A minibinder against an IS3/IS911 family transposase

The starting design is a helical minibinder of 93 residues that lays its second and third helices against a mostly helical surface of the target, a bacterial transposase IS3/IS911 family protein. All structures and binding effects described here are computed predictions, not experimental findings.

Target sequence: MAKKLSTEEKMAIILEGLRREKSVSQICREHGISQAQYYKWRDRFLEGAKEGLENGKKSRVKQLEEKIEELQKVIGKQTIVIETLKKTVVHPGNGK

Starting binder sequence: SELLKDAKEALEMSKEDLKNFPPDDDIGKFFKFLIEKLEENIKALEDPNISEEERANTLETLLNVLPFIIILAKDEKTKQAAMKVAEEVKAAQ

Predicted structure:
Amino acid sequence: MAKKLSTEEKMAIILEGLRREKSVSQICREHGISQAQYYKWRDRFLEGAKEGLENGKKSRVKQLEEKIEELQKVIGKQTIVIETLKKTVVHPGNGK
Amino acid sequence: SELLKDAKEALEMSKEDLKNFPPDDDIGKFFKFLIEKLEENIKALEDPNISEEERANTLETLLNVLPFIIILAKDEKTKQAAMKVAEEVKAAQ
């Protein structure tokens, strides 16, 4: 049977198993899903969490700001370099 | 500081608690990853030259990591140590 579960409902089911208060078998029976389906969801969840924790330190914008600052240290006094990089990233001249 | 002392204690307890996981356990592998992230962020907080922005990002990362450690830890002492750190990180924000 196709059972549509929201992302929040799937997360609650996954966390139930991670807390280890019930067996995965019991959780699957209670929610009408297969163990294969549960482990697929869990594995996706853990991989997503790992990726988010690795990438959550920096946004793309912040990463570019750090690169601009590193270039400043290498060259010293460089207002022009900063302005050039900001124009390249934002493309303000191209936006008509 | 009290946050750093408590965070280092939670880190050591988590490393010891990792030994309670089976060798090929997927949850144990994820717990090990969480320990690595905890250690990285503790080292960042130890840097006396940390920028205010980097410090804020580090505290935010700790708040994302600690709930997983609390849920997944097998030893109650580890859970309590991680919960104490989570409360201290919230207060430091």

Residues belong to the binder unless marked as the target's. I27, F30, F33, V65, F68 and L72 cover a hydrophobic strip formed by target L18, F45, L46, A49 and L53. At its edges, D26 forms a salt bridge with target R42, and the backbone of L72 and A73 hydrogen-bonds to target R20. Each design is made from the current lead, initially this starting sequence.

The first design combines F33Y, E40F and A73S. F33 lies against target K50, L53 and E54, A73 bonds to target R20, and E40 has no steady partner. The predicted effect on binding, judged against the current lead, is a reduction. Y33 adds hydrogen bonds to target K50 and E54, but the binder shifts and S73 loses the backbone bond, which may outweigh them.

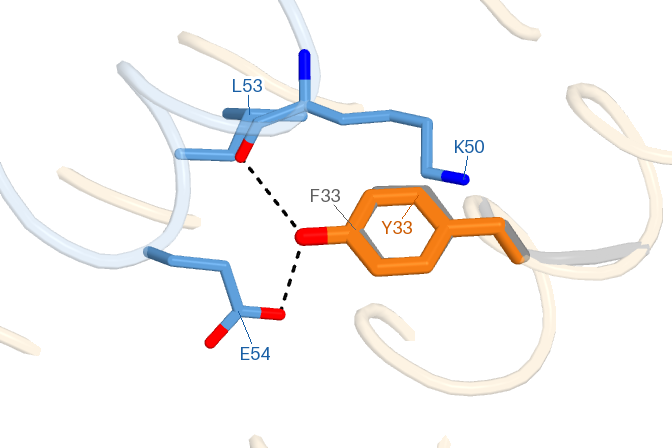
F33Y beside target K50, L53 and E54, with the old side chain gray, the new one orange and target residues blue. These views use one predicted model apiece and draw its polar contacts as dashes; only those that persist from model to model count as bonds in the text.

Next come M13L, I71V and K74F. M13 is outside the interface, while I71 meets target R19 and K74 meets target R20. The predicted affinity exceeds that of the current lead, and all three are kept. V71 only grazes target L18 and R19, and F74 rests against target R20. An aromatic ring plausibly suits that arginine better than another positive charge, though no mutation is isolated.

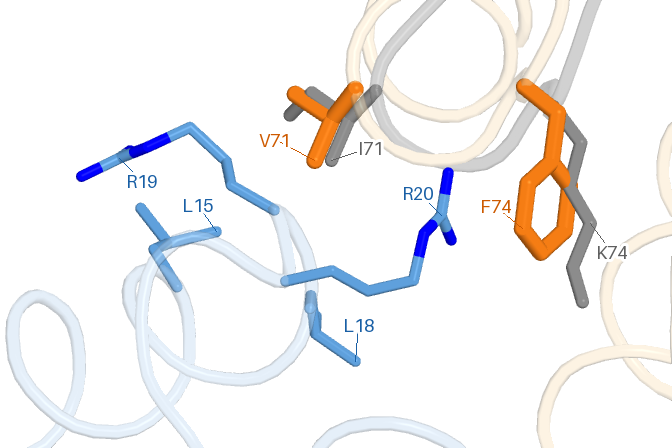
I71V and K74F with target L15, L18, R19 and R20.

E53Q alters a residue with no steady contact, and A73E one whose backbone holds target R20. The pair is predicted to compromise affinity for the target. E73 keeps the backbone bond and Q53 remains unengaged, so the contacts do not explain the loss.

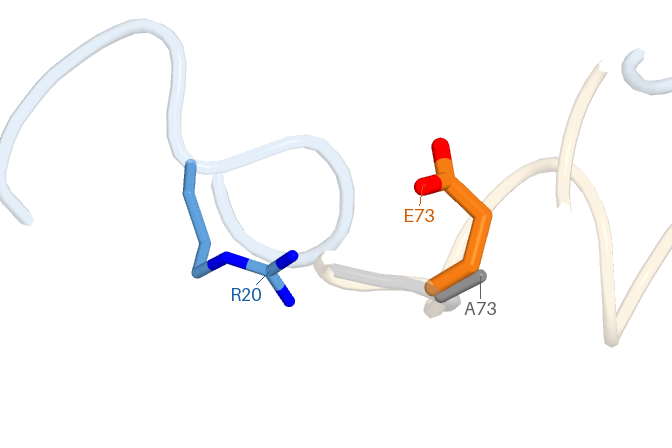
A73E beside target R20.

D26K, N57G and V71W follow. D26 sits between target R42 and D43, N57 has no partner, and V71 brushes target L18 and R19. In this binder, they leave modelled binding about the same and are not kept. K26 now pairs with target D43, and W71 reaches target L15, R19, Q78 and I82, suggesting that added contact need not add affinity.

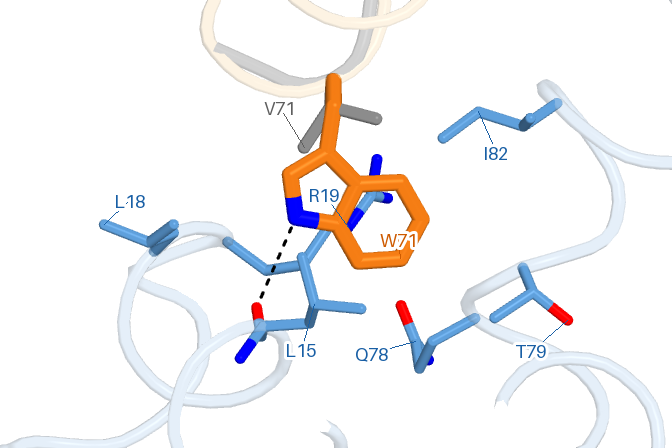
V71W among target L15, L18, R19, Q78, T79 and I82.

Another design joins F33Y to N57D and N64D. F33 covers target K50, L53 and E54, N64 skims target L53, and N57 is free. The computed effect on binding is a reduction. Y33 hydrogen-bonds to target E54 and D57 pairs with target K58, but D64 approaches target E65. Repulsion there, or the cost of burying the tyrosine hydroxyl, may be responsible.

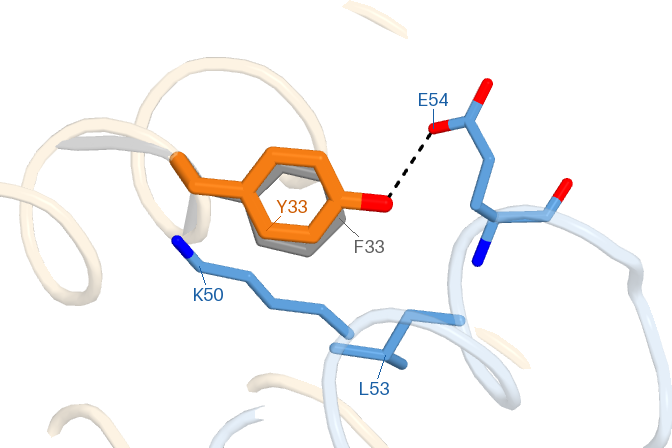
F33Y against target K50, L53 and E54.

F21L, I27A and F74R change two residues near target R20, along with I27, which rests on target L18 and R42. The expected affinity trails that of the current lead by a wide margin. A27 scarcely reaches the target, R74 puts like charge beside target R20, and A73 loses its backbone bond. Lost packing and repulsion may both contribute.

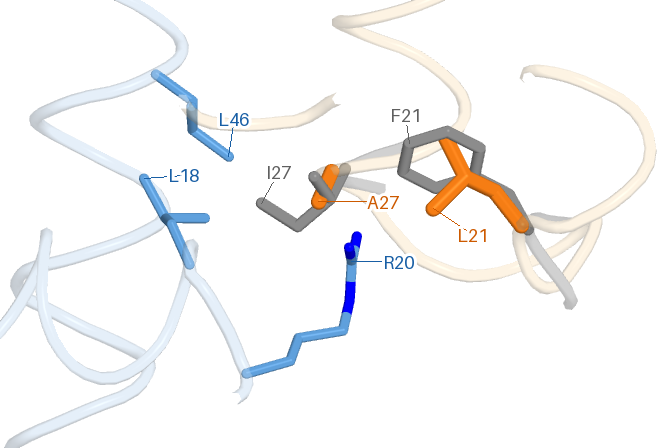
I27A and F21L with target L18, R20 and L46.

F33T, K37M and A73E alter the ring over target K50, L53 and E54, a lysine at that patch's rim, and the alanine bonded to target R20. They are predicted to compromise affinity severely. The binder cannot be placed reliably, so its contacts are unknown, although removing the large ring is a plausible cause.

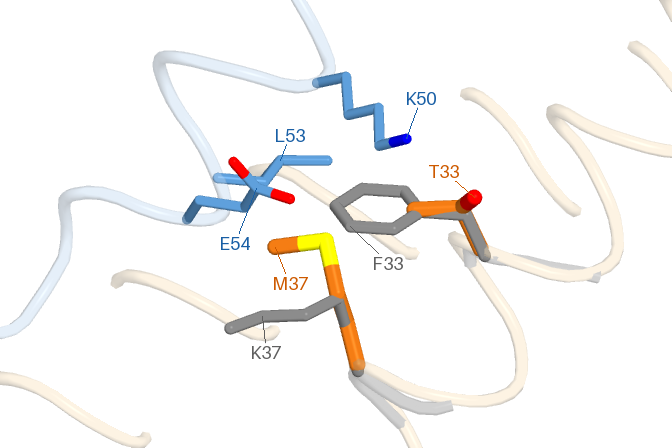
F33T and K37M overlaid beside target K50, L53 and E54.

I27N, L72I and A73Q come next. I27 and L72 share target L18, I27 also meets target R42, and L72 and A73 bond to target R20. In this binder, the mutations sharply reduce predicted binding. Both backbone bonds survive, but N27 gives up target L18 and hydrogen-bonds to target R42, probably a poor exchange for hydrophobic contact.

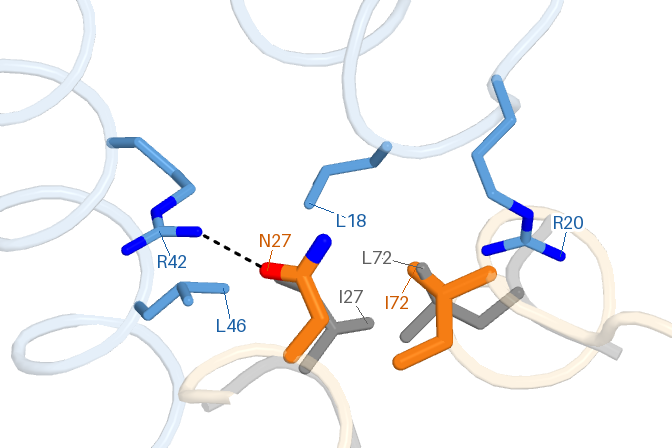
I27N and L72I with target L18, R20, R42 and L46.

D26S replaces the salt-bridge partner of target R42, and T61V a residue just touching target G56. Their predicted effect on binding is neutral, and the lead stands. S26 hydrogen-bonds to target R42 and D43, while binder V61 has no steady contact. Relief of repulsion from target D43 may offset the lost salt bridge.

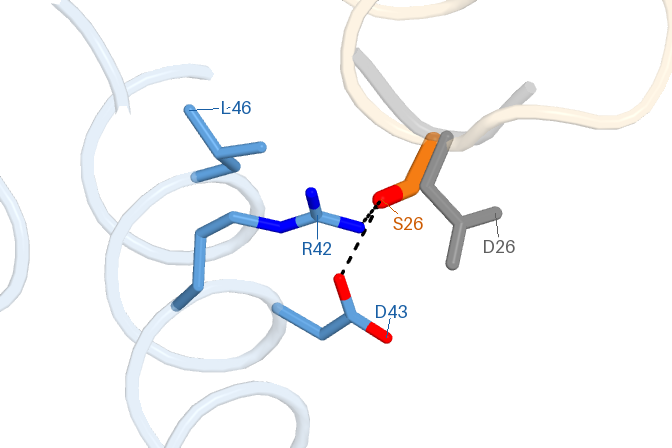
D26S beside target R42, D43 and L46.

E2R and L13M change first-helix residues that make no lasting contact. The computed affinity roughly equals that of the current lead, which is retained. Neither new residue engages the target, suggesting that M13L contributed little earlier.

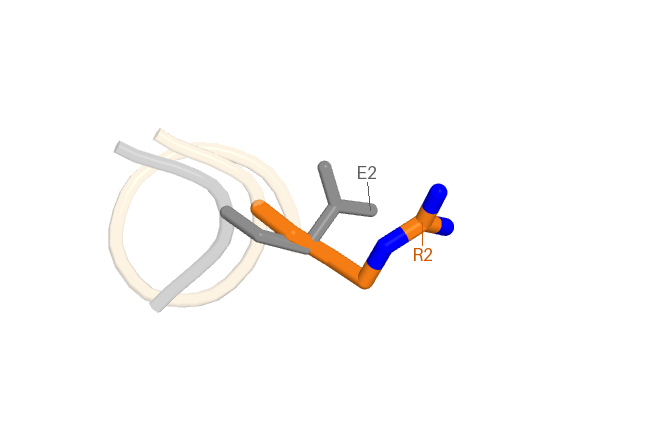
E2R, with no target residue near enough to draw.

I27V is then paired with T61V. I27 lies on target L18 and R42, and T61 grazes target G56. The mutations are predicted to boost affinity, and both enter the lead. V27 keeps both partners as the binder resettles, while binder V61 stays unengaged. The smaller branched side chain may fit better, since T61V brought no evident gain alongside D26S.

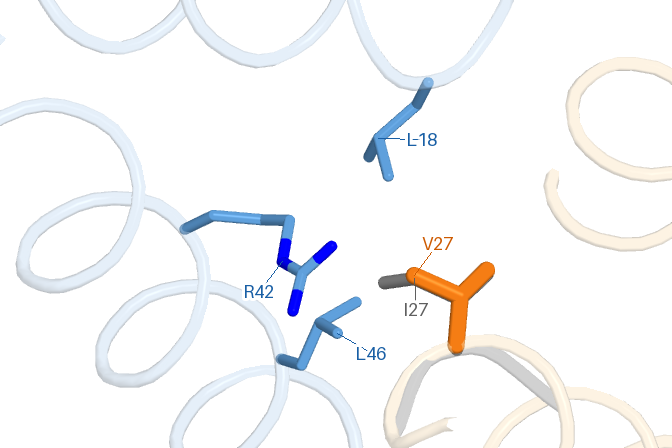
I27V with target L18, R42 and L46.

D26N and V27T alter an aspartate now close to target D43 and the valine on target L18 and R42. In this binder, they do not appreciably alter modelled binding and are not kept. N26 hydrogen-bonds to target D43 and T27 to target R42. Threonine's valine-like shape, or the removal of repulsion, may compensate for lost packing.

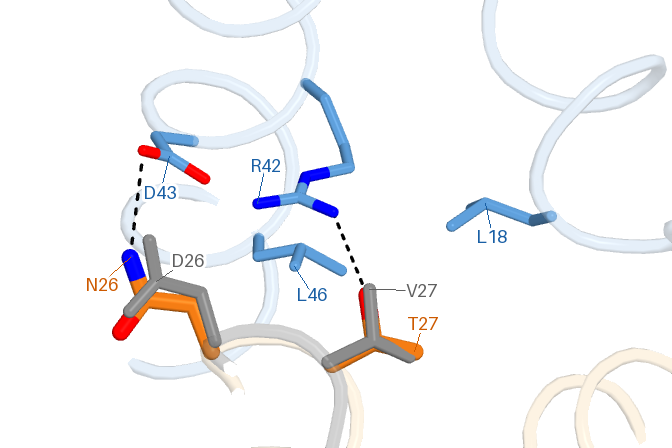
V27T and D26N with target L18, R42, D43 and L46.

The next design carries D26S, P67M and L72M. D26 neighbors target D43, P67 has no steady partner, and L72 contacts target L18 and R20. The predicted effect on binding is an improvement, and all three are carried forward. S26 bonds to target R42 and D43, M67 reaches target I68, M72 preserves the leucine's contacts, and K90 gains a salt bridge with target E69. Any of these could contribute.

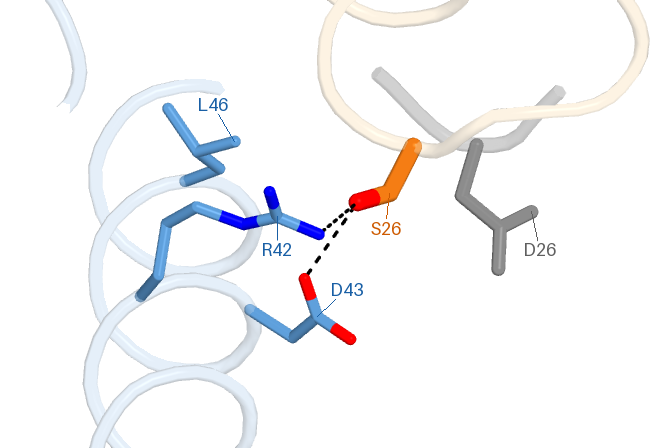
D26S with target R42, D43 and L46.

E60N, V71K and A73R follow. E60 lies by target V61 and E65, V71 now meets target Q72, and A73 holds target R20. The expected affinity falls far below that of the current lead. K71 and R73 contact target R19, but N60 disengages, M72 loses its bond to target R20, and the K90 salt bridge breaks. Added positive charge beside two target arginines may displace the binder.

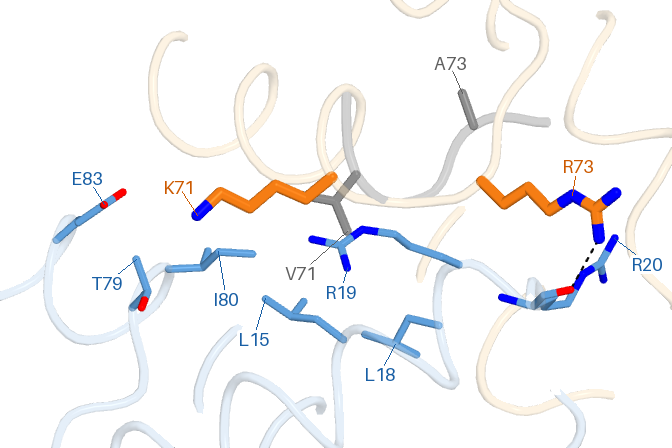
V71K and A73R near target L15, L18, R19 and R20.

S26I, M67I and I70V change residues that respectively bond to target R42 and D43, lean on target I68 and brush target Q72. They are predicted to spare affinity, and the lead is unchanged. I26 rests against target D43, while I67 and V70 make no steady contact, so the lost interactions appear dispensable or compensated.

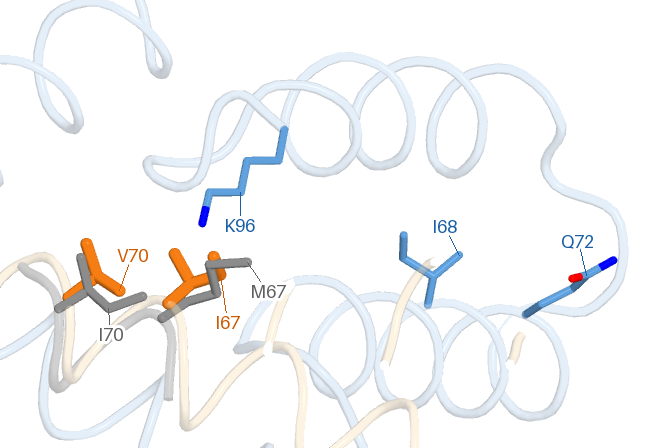
M67I and I70V with target I68, Q72 and K96.

E60F and M72Q replace the glutamate by target V61 and E65 and the methionine on target L18 and R20. In this binder, they reduce computed binding. Both new residues keep the same neighbors, but the binder moves and K90 parts from target E69. A polar amide may also be a poorer cover for target L18.

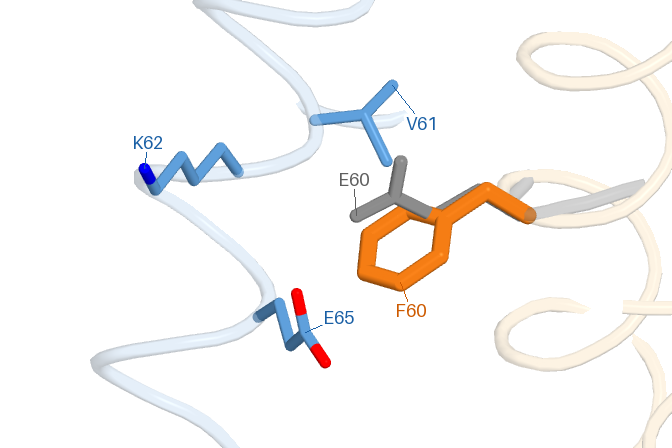
E60F beside target V61, K62 and E65.

F30V and M67N affect the ring spanning target L46, A49 and K50 and the methionine on target I68. The predicted effect on binding is a large reduction. V30 retains only target L46, N67 disengages, M72 leaves target L18, and the K90 salt bridge disappears. Shrinking F30 is the likelier cause, since losing the contact at 67 was tolerated before.

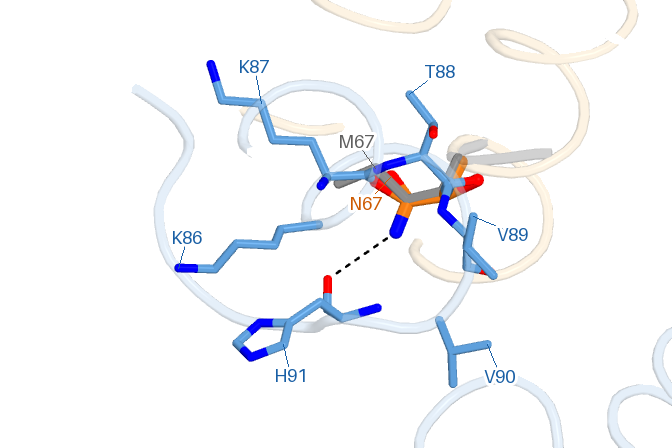
M67N with target K86 through H91.

F21W and F74K both concern target R20, which F21 skims and F74 lies against. The modelled affinity trails that of the current lead. W21 remains marginal and K74 still meets the arginine, so replacing a ring with a like charge is the probable cost.

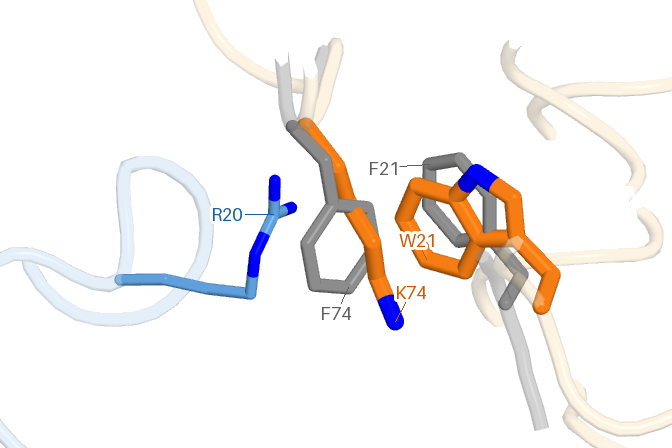
F74K and F21W around target R20.

E60D and V71I alter the residues facing target V61 and E65 and target Q72, respectively. They are predicted to spare affinity and are not adopted. I71 adds contact with target L18 and R19, while D60 loosens its hold and the K90 salt bridge is lost, changes that may cancel.

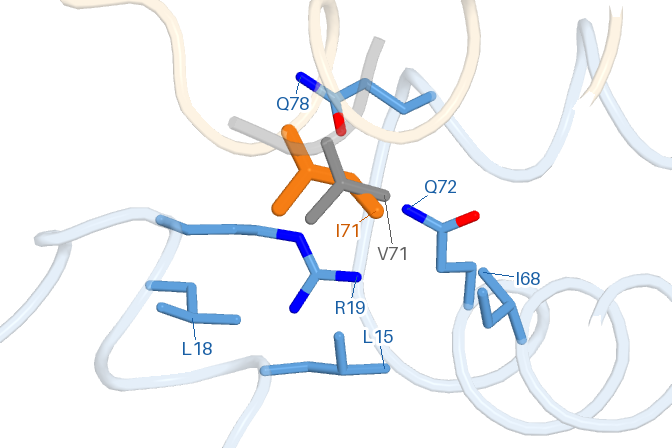
V71I among target L15, L18, R19, I68, Q72 and Q78.

The best design overall carries M13L, D26S, I27V, T61V, P67M, I71V, L72M and K74F. It is predicted to bind far better than the starting design, with a confidently modelled interface.

Final binder sequence: SELLKDAKEALELSKEDLKNFPPDDSVGKFFKFLIEKLEENIKALEDPNISEEERANTLEVLLNVLMFIIVMAFDEKTKQAAMKVAEEVKAAQ

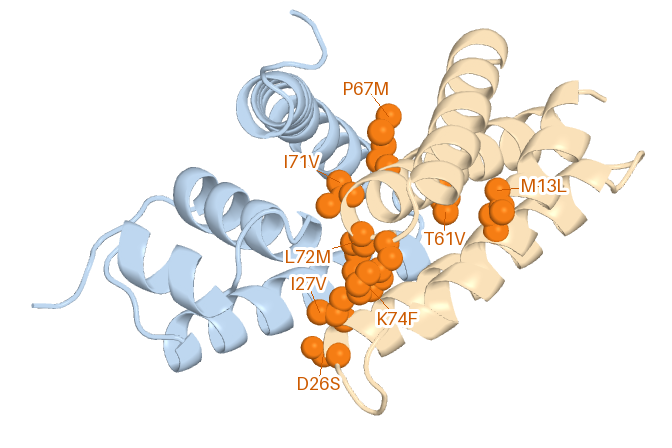
The final complex, with the target pale blue, the binder pale orange and side chains that differ from the start as orange spheres.

The predictions favor a binder that covers the target's hydrophobic strip with phenylalanines: F30 over target L46 and A49, F33 over target L53, and the unvaried F68 over target F45. Around target L18, they favor a compact branched residue at 27, preferably valine, and a nonpolar one such as methionine at 72. Target R20 is best met by backbone hydrogen bonds from 72 and 73, with alanine at 73 and an aromatic ring at 74. Position 26 tolerates varied chemistry, and 71 accepts hydrophobic residues of several sizes. Contacts from M67 and K90 extend the interface but appear optional.

The predictions disfavor shrinking F30 or F33, tyrosine at 33, alanine or asparagine at 27, replacing A73, and positive charge at 71, 73 or 74, near target R19 and R20. Because the mutations come in groups, these preferences are inferences from recurring patterns.